The starting design is a 117-residue nanobody directed at a thioredoxin domain-containing protein from Methanocorpusculum. All structures and changes in binding described here come from computation, not experiment.

Target sequence, possibly one domain of the protein: MRIDSDLPAQPTEALPILALDEANFNTFTLQIPALVIDFFTDWCGSCRFFAEIFSDVSLEYPEIQFCICNTEENSRIAAELRIRAVPTLMFIKNGTVVKICNGALSKEEFREDLNSVFRT

Starting nanobody: EVQLVESGGGLVQPGGSLRLSCVGSGRAFGTYTMGWYRQAPGQEPEFLARITTSGSTDYADSVKGRFTISRDLAKSTVYLQMDYLKPEDTAVYYCNADSSYFGSEAWGQGTQVTVSS

Folding the sequences together gives this model.
């Protein structure tokens, strides 16, 4: 029986990407300490381009909950958060919005922002 | 891309029940609207049921009240509970995943359901 062989647990697998809506938005954004949201709409070409980057990069950050939110289906959230353009990234740390990026980022720009917000 | 694998098909007597499962690969499973379709030989594919990313469900009139779609996001699985099965329910059943977020669609390879005495 071992009592001192365990290292602190880290997530080793990426968390499932979650779709946020009006029913779960406050729960997840207030309870999860590291969270990034991609706000998008249907019929948005730049959103679709960025979606692949978002999904690929998420595999590199198992400690961060990656989320998506459709602003057309969740217009109340979009209005309250003043989301005027898509795609928009919102970085939330310990329940507080710490960064917002308008427009699609490159994979490297996205990594730099994630590192700056969550790994510094 | 999501990959889908259906299971749970088989031979069942009229009035019986089956539960189909569709396991998705990939971490983005919860971003897909999931659906079930079926196709009998020589027929066009028929929509049966759909569950959106928010959990809202929609059913074809032909199966409403007999079929129930559900999902378990932790297991990346969508289910189709089929009750009061009839011989006309005999078909290959397909799971579908559709994402407006990725602008893409995936289909499973299908599972055979046969309702016969």

Numbering runs sequentially along each chain, without an antibody scheme. In CDR1, the nanobody's R27 forms a backbone-to-backbone hydrogen bond with target I17 and rests against L59, while T31 touches I17 and I68. In CDR2, T53 lies on target A19. In CDR3, S100 hydrogen-bonds to target D42 and, through backbone, to R48. Y101 sits among target D38, F40, A51 and I68, and F102 leans on the helical residues A51, E52 and S55.

Each step mutates the nanobody and compares it with the reference, the best design so far.

## Step 1: Y101R

Variant Y101R shows a large loss of predicted affinity. The tyrosine hydrogen-bonds to target D38 and presses against F40, A51 and I68, whereas the arginine variant finds no reliable pose. Arginine could in principle pair with D38, but its charged, flexible side chain probably suits the nonpolar surroundings poorly.

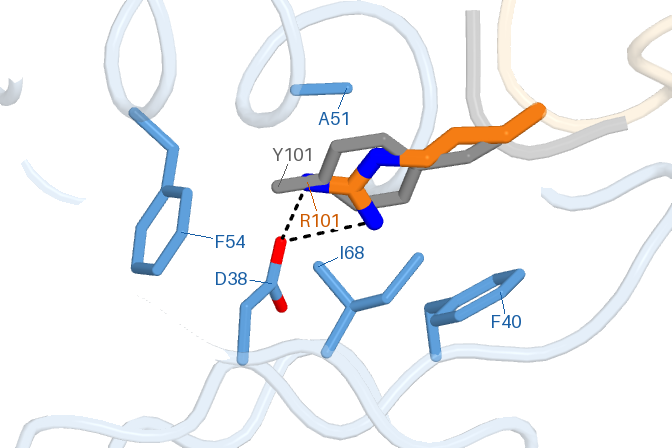
Y101R near target D38, F40, A51 and I68, with the old side chain gray, the new one orange and target residues blue. These views use one predicted model apiece and draw its polar contacts as dashes; only those that persist from model to model count as bonds in the text.

## Step 2: S54A

Against the reference, S54A is computed to be equivalent. In CDR2, serine only grazes target D21, and alanine sits more closely against it. Neither the lost hydroxyl nor the closer contact seems to matter, so S54 stays.

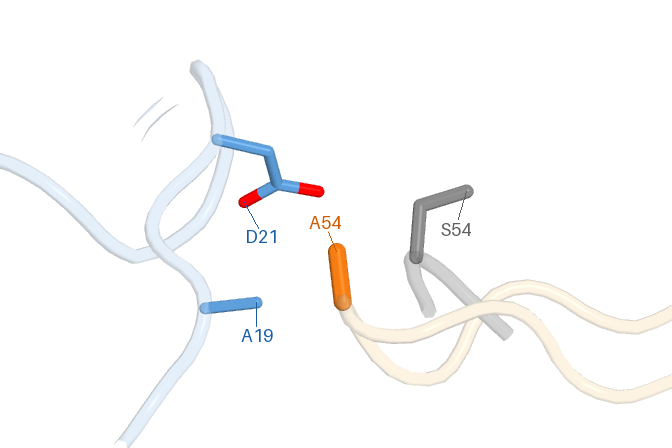
S54A beside target A19 and D21.

## Step 3: Y101A and F102V

Making Y101A and F102V together greatly weakens predicted binding, and no dependable pose remains. Both CDR3 rings are gone, one from the site around target F40 and one from the helix at A51. Small side chains presumably cannot cover those surfaces, though the blame cannot be divided between them.

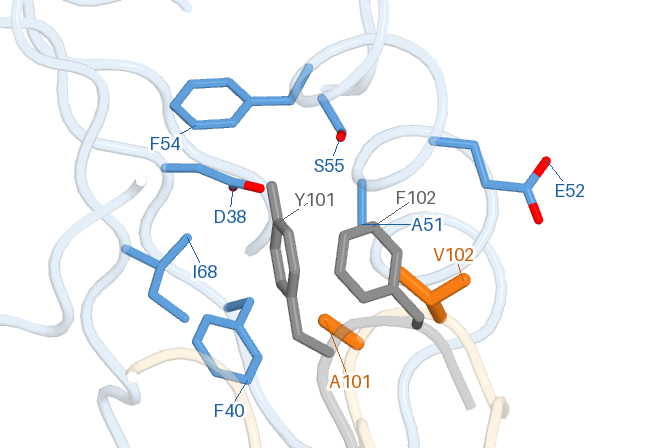
Y101A and F102V with target D38, F40, A51, E52, S55 and I68.

## Step 4: S54K

The S54K variant is expected to bind about as well as the reference. Lysine lies against target D21 and reaches the backbone of E73 with a hydrogen bond. Such bonds at an interface's edge often gain little, because water is an equally good partner.

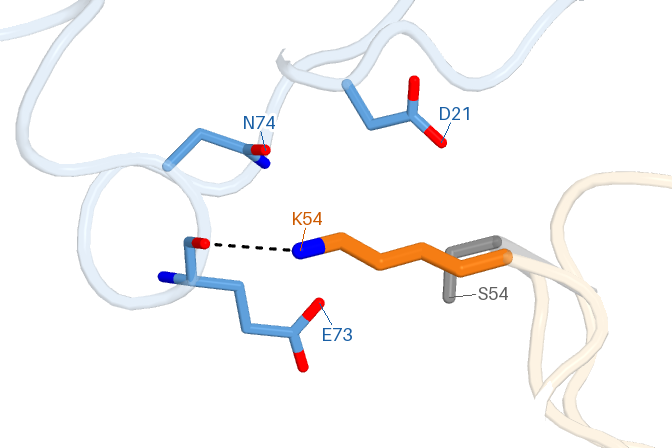
S54K with target D21, E73 and N74.

## Step 5: R27V and G103W

The variant with R27V and G103W gains predicted affinity and becomes the reference. Valine keeps the backbone bond to target I17 and the contact with L59, and adds packing against I17, a good nonpolar match. In CDR3, where glycine barely reached target R48, tryptophan spreads over W43, C44, G45 and R48. The nanobody's S100 also settles against D42. Either mutation could be responsible.

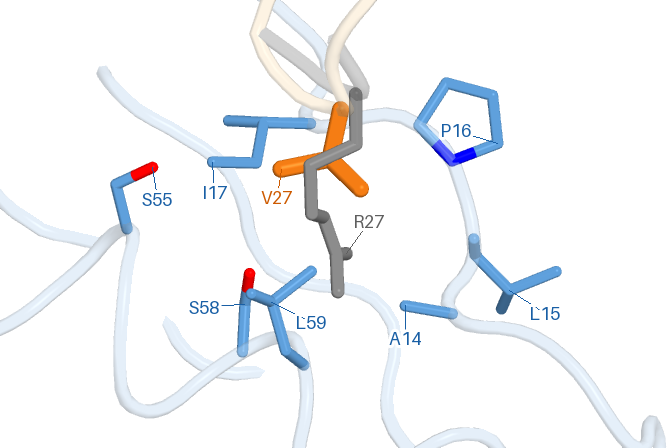
R27V among target P16, I17, S55 and L59.

## Step 6: S54V and Y101K

Together, S54V and Y101K are computed to be far worse than the reference, with no trustworthy pose. Position 54 has been tolerant so far, so suspicion falls on the lysine. Like arginine, it offers target D38 a charge but leaves F40 and I68 without a ring to pack against.

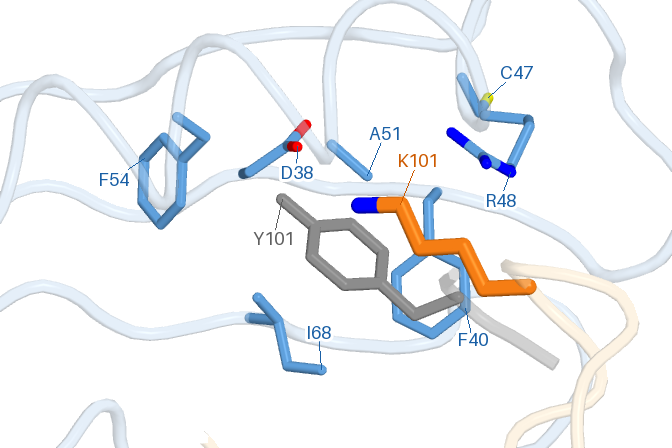
Y101K laid onto the earlier design's pose, near target D38, F40, A51 and I68.

## Step 7: T53S

The predicted consequence of T53S is preserved binding. Removing threonine's methyl group reduces the contact with target A19 to a graze, which suggests that this contact contributes little. The reference keeps T53.

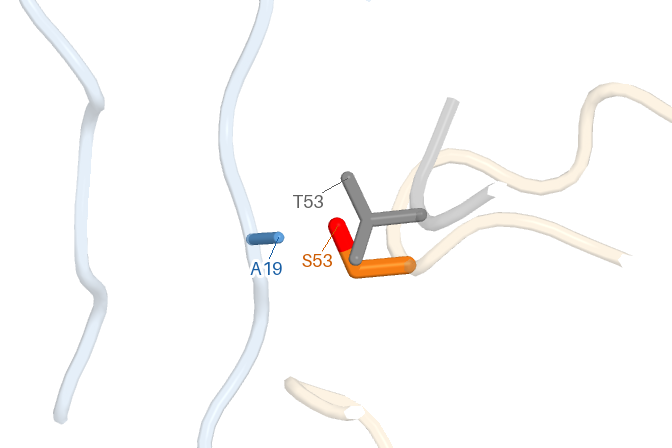
T53S beside target A19.

## Step 8: T31S and W103G

The variant carrying T31S and W103G is expected to bind much less well. Serine scarcely reaches target I17 and I68, which threonine packed against, and glycine gives up the patch from W43 to R48. The nanobody also loses T53's contact with A19 and a backbone hydrogen bond between F102 and target R48. With two loops altered, this step alone cannot assign the cause.

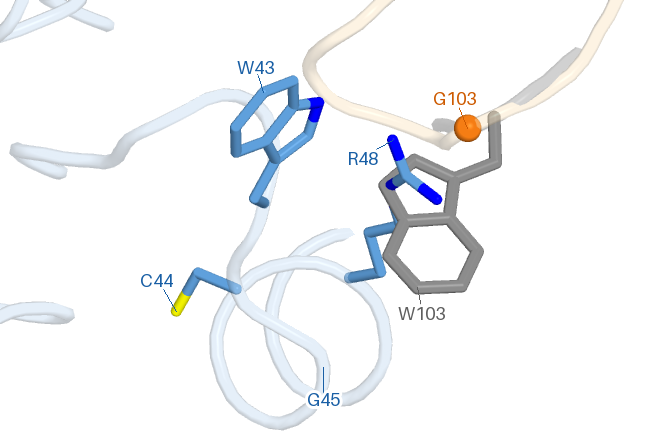
W103G with target W43, C44, G45 and R48.

## Step 9: W103G

Variant W103G, on its own, leaves predicted affinity about level, although the tryptophan's contacts and F102's bond to target R48 again disappear. A broad contact is not necessarily a valuable one. This points to R27V as the main gain in step 5, and implicates T31S in step 8, at least when W103 is absent. Threonine's methyl probably matters between the two target isoleucines. The reference retains W103.

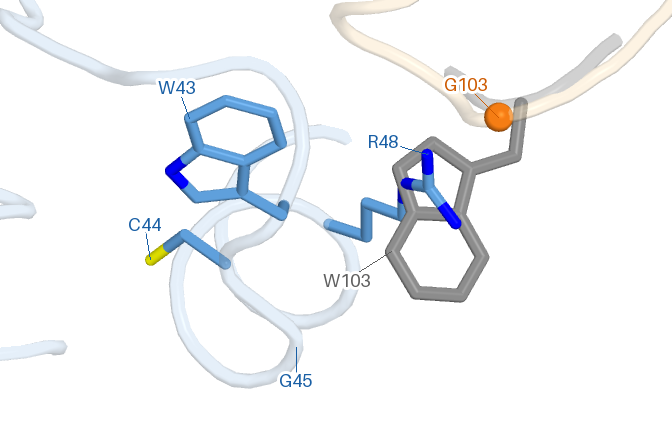
W103G alone, facing target W43, C44, G45 and R48.

## Step 10: S54H

Compared with the reference, S54H is predicted to be equivalent and is not adopted. Histidine, like serine, only brushes target D21. The nanobody's T53 loses its packing on A19 without evident cost, in line with step 7.

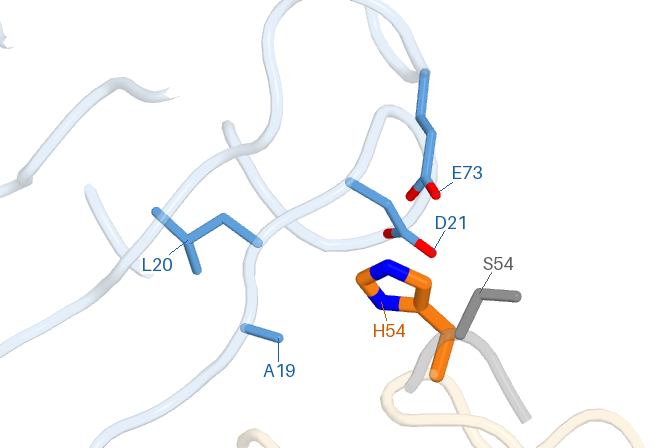
S54H near target A19, L20, D21 and E73.

## Step 11: Y101V

The effect of Y101V is sharply weakened binding in the prediction, with no well-defined pose. Nonpolar character alone is evidently insufficient here. Valine is probably too short to fill the space among target F40, A51 and I68, and it cannot hydrogen-bond to D38.

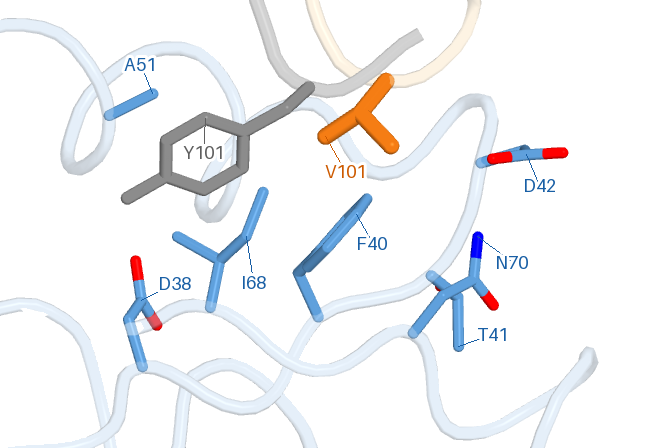
Y101V laid onto the earlier design's pose, near target D38, F40, A51 and I68.

## Step 12: S54G

The S54G variant should bind about equally, according to the prediction. Glycine skims target D21 much as serine does. Even having no side chain makes little difference at this position, and the reference is unchanged.

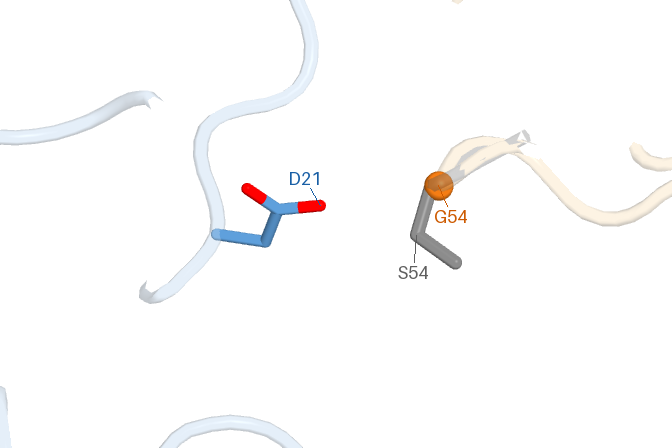
S54G beside target D21.

## Step 13: V27A and Y101W

The variant with V27A and Y101W loses predicted affinity. Alanine keeps the backbone bond and the contact with target L59 but no longer packs against I17. Tryptophan still hydrogen-bonds to D38 and touches F40, A51 and I68, adding I17 and F54, while the nanobody's F102 picks up E52. An aromatic hydrogen-bond donor at 101 can therefore hold a pose. The loss could come from the smaller alanine, the bulkier ring or both.

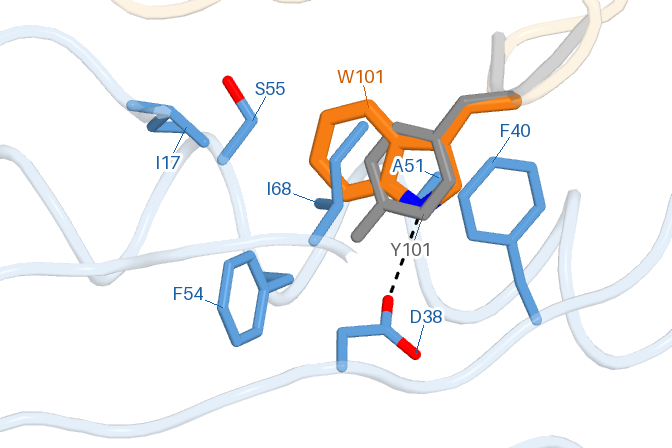
Y101W among target I17, D38, F40, A51, F54 and I68.

## Step 14: S54N and S100A

As a pair, S54N and S100A are computed to be worse than the reference, and the pose shifts. Asparagine, like serine, hardly touches target D21. Alanine at 100 loses the hydrogen bond to D42 and most of the contact. Given the tolerance of position 54, the missing hydroxyl at 100 is the likelier cause.

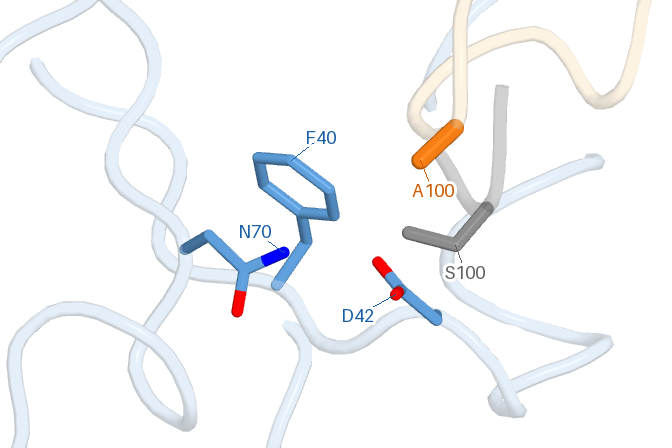
S100A near target F40, D42 and N70.

## Step 15: D98V

The consequence of D98V is stronger predicted binding, and this variant becomes the reference, carrying V27 and W103 with it. Neither residue at this CDR3 position touches the target consistently, so contacts do not explain the gain. Valine might favor a useful loop shape, or losing a negative charge might help near an acidic target, but both ideas are conjecture.

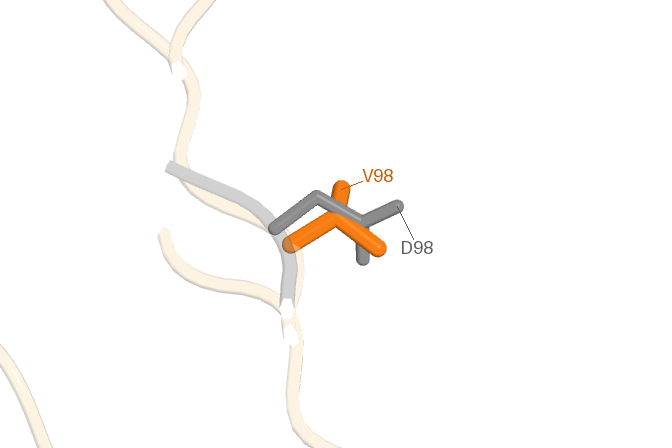
D98V, with no target residue close enough to be drawn.

## Step 16: F102W

The F102W variant is expected to bind less well. Tryptophan keeps phenylalanine's backbone bond to target R48 and its contacts with A51 and S55, but the nanobody's V27 loses the packing it has on P16 in the reference. The larger ring may nudge the nanobody out of position while gaining no new partner.

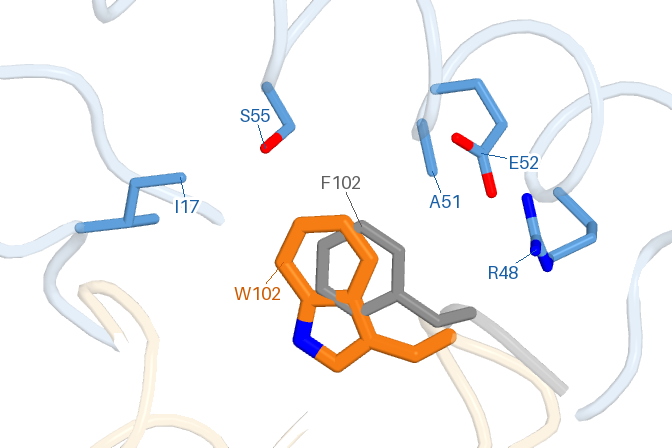
F102W against target R48, A51, E52 and S55.

## Step 17: G30V

Variant G30V suffers a large drop in predicted affinity. In CDR1, glycine lies lightly against target I17 and A19, and valine packs against both and L18. However, the nanobody's V27 loses P16, T31 loses I17 and T53 loses A19. The new side chain probably acts as a wedge, or disturbs a backbone shape that glycine allows.

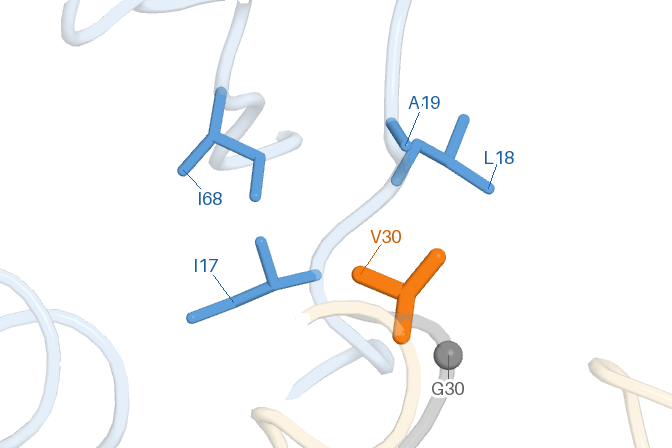
G30V beside target I17, L18, A19 and I68.

## Step 18: F102G and W103I

Combined, F102G and W103I are computed to be far worse than the reference, and no convincing pose is found. Glycine removes the ring lying on target A51 and S55, and isoleucine replaces the one over W43 to R48. Since losing W103 was tolerated in step 9, F102G is the stronger suspect, though isoleucine could do harm of its own.

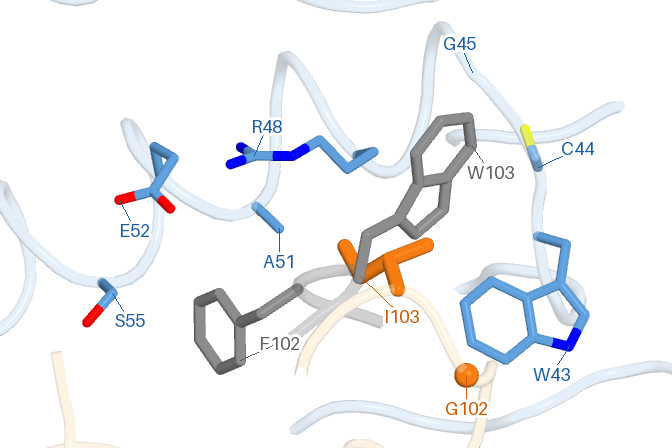
F102G and W103I laid onto the earlier design's pose, with target W43, R48, A51 and S55.

## Step 19: V27R and W103G

Introducing V27R and W103G, which reverses step 5, greatly weakens predicted binding. Arginine stays on target L59 and hydrogen-bonds to S55, but gives up P16 and I17, including the backbone bond. Glycine sheds the tryptophan's contacts, and F102's bond to R48 goes too. Because W103G alone was neutral before D98V, the result suggests that compact nonpolar packing at 27 is worth more than arginine's polar contacts.

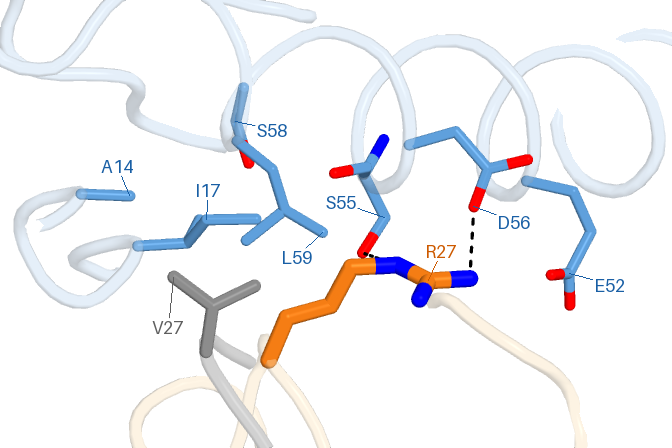
V27R near target I17, S55, S58 and L59.

## What the target asks for

The best design is the reference from step 15, carrying R27V, D98V and G103W. It is predicted to bind far better than the start, with moderate confidence in the modelled interface.

Final nanobody: EVQLVESGGGLVQPGGSLRLSCVGSGVAFGTYTMGWYRQAPGQEPEFLARITTSGSTDYADSVKGRFTISRDLAKSTVYLQMDYLKPEDTAVYYCNAVSSYFWSEAWGQGTQVTVSS

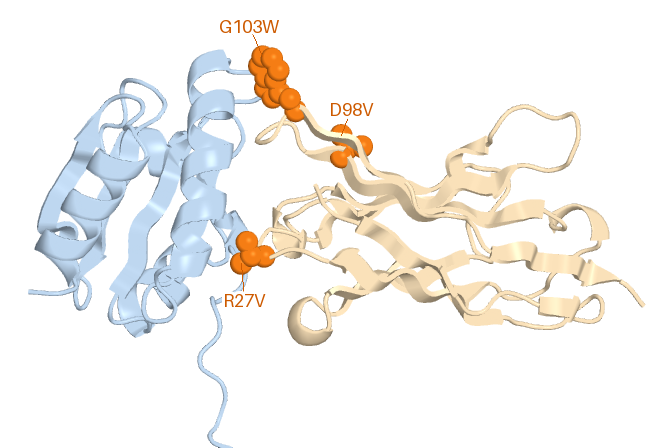
The final complex, with the target pale blue, the nanobody pale orange and side chains that differ from the start as orange spheres.

The predictions favor an interface centered on the nanobody's Y101, whose ring fits among target F40, A51 and I68 while it hydrogen-bonds to D38. Beside it, they favor phenylalanine at 102 against the helix and, less certainly, serine at 100 for target D42. In CDR1, they point to valine at 27 against target P16, I17 and L59, glycine at 30, and probably threonine at 31 against I17 and I68. Valine at 98 helps for reasons the contacts do not reveal. W103 covers a broad patch but appears dispensable by itself, position 53 accepts serine, and 54 tolerates varied side chains.

The changes to avoid, by these predictions, are small or positively charged residues at 101, added bulk at 30 or 102, and probably a return to arginine at 27.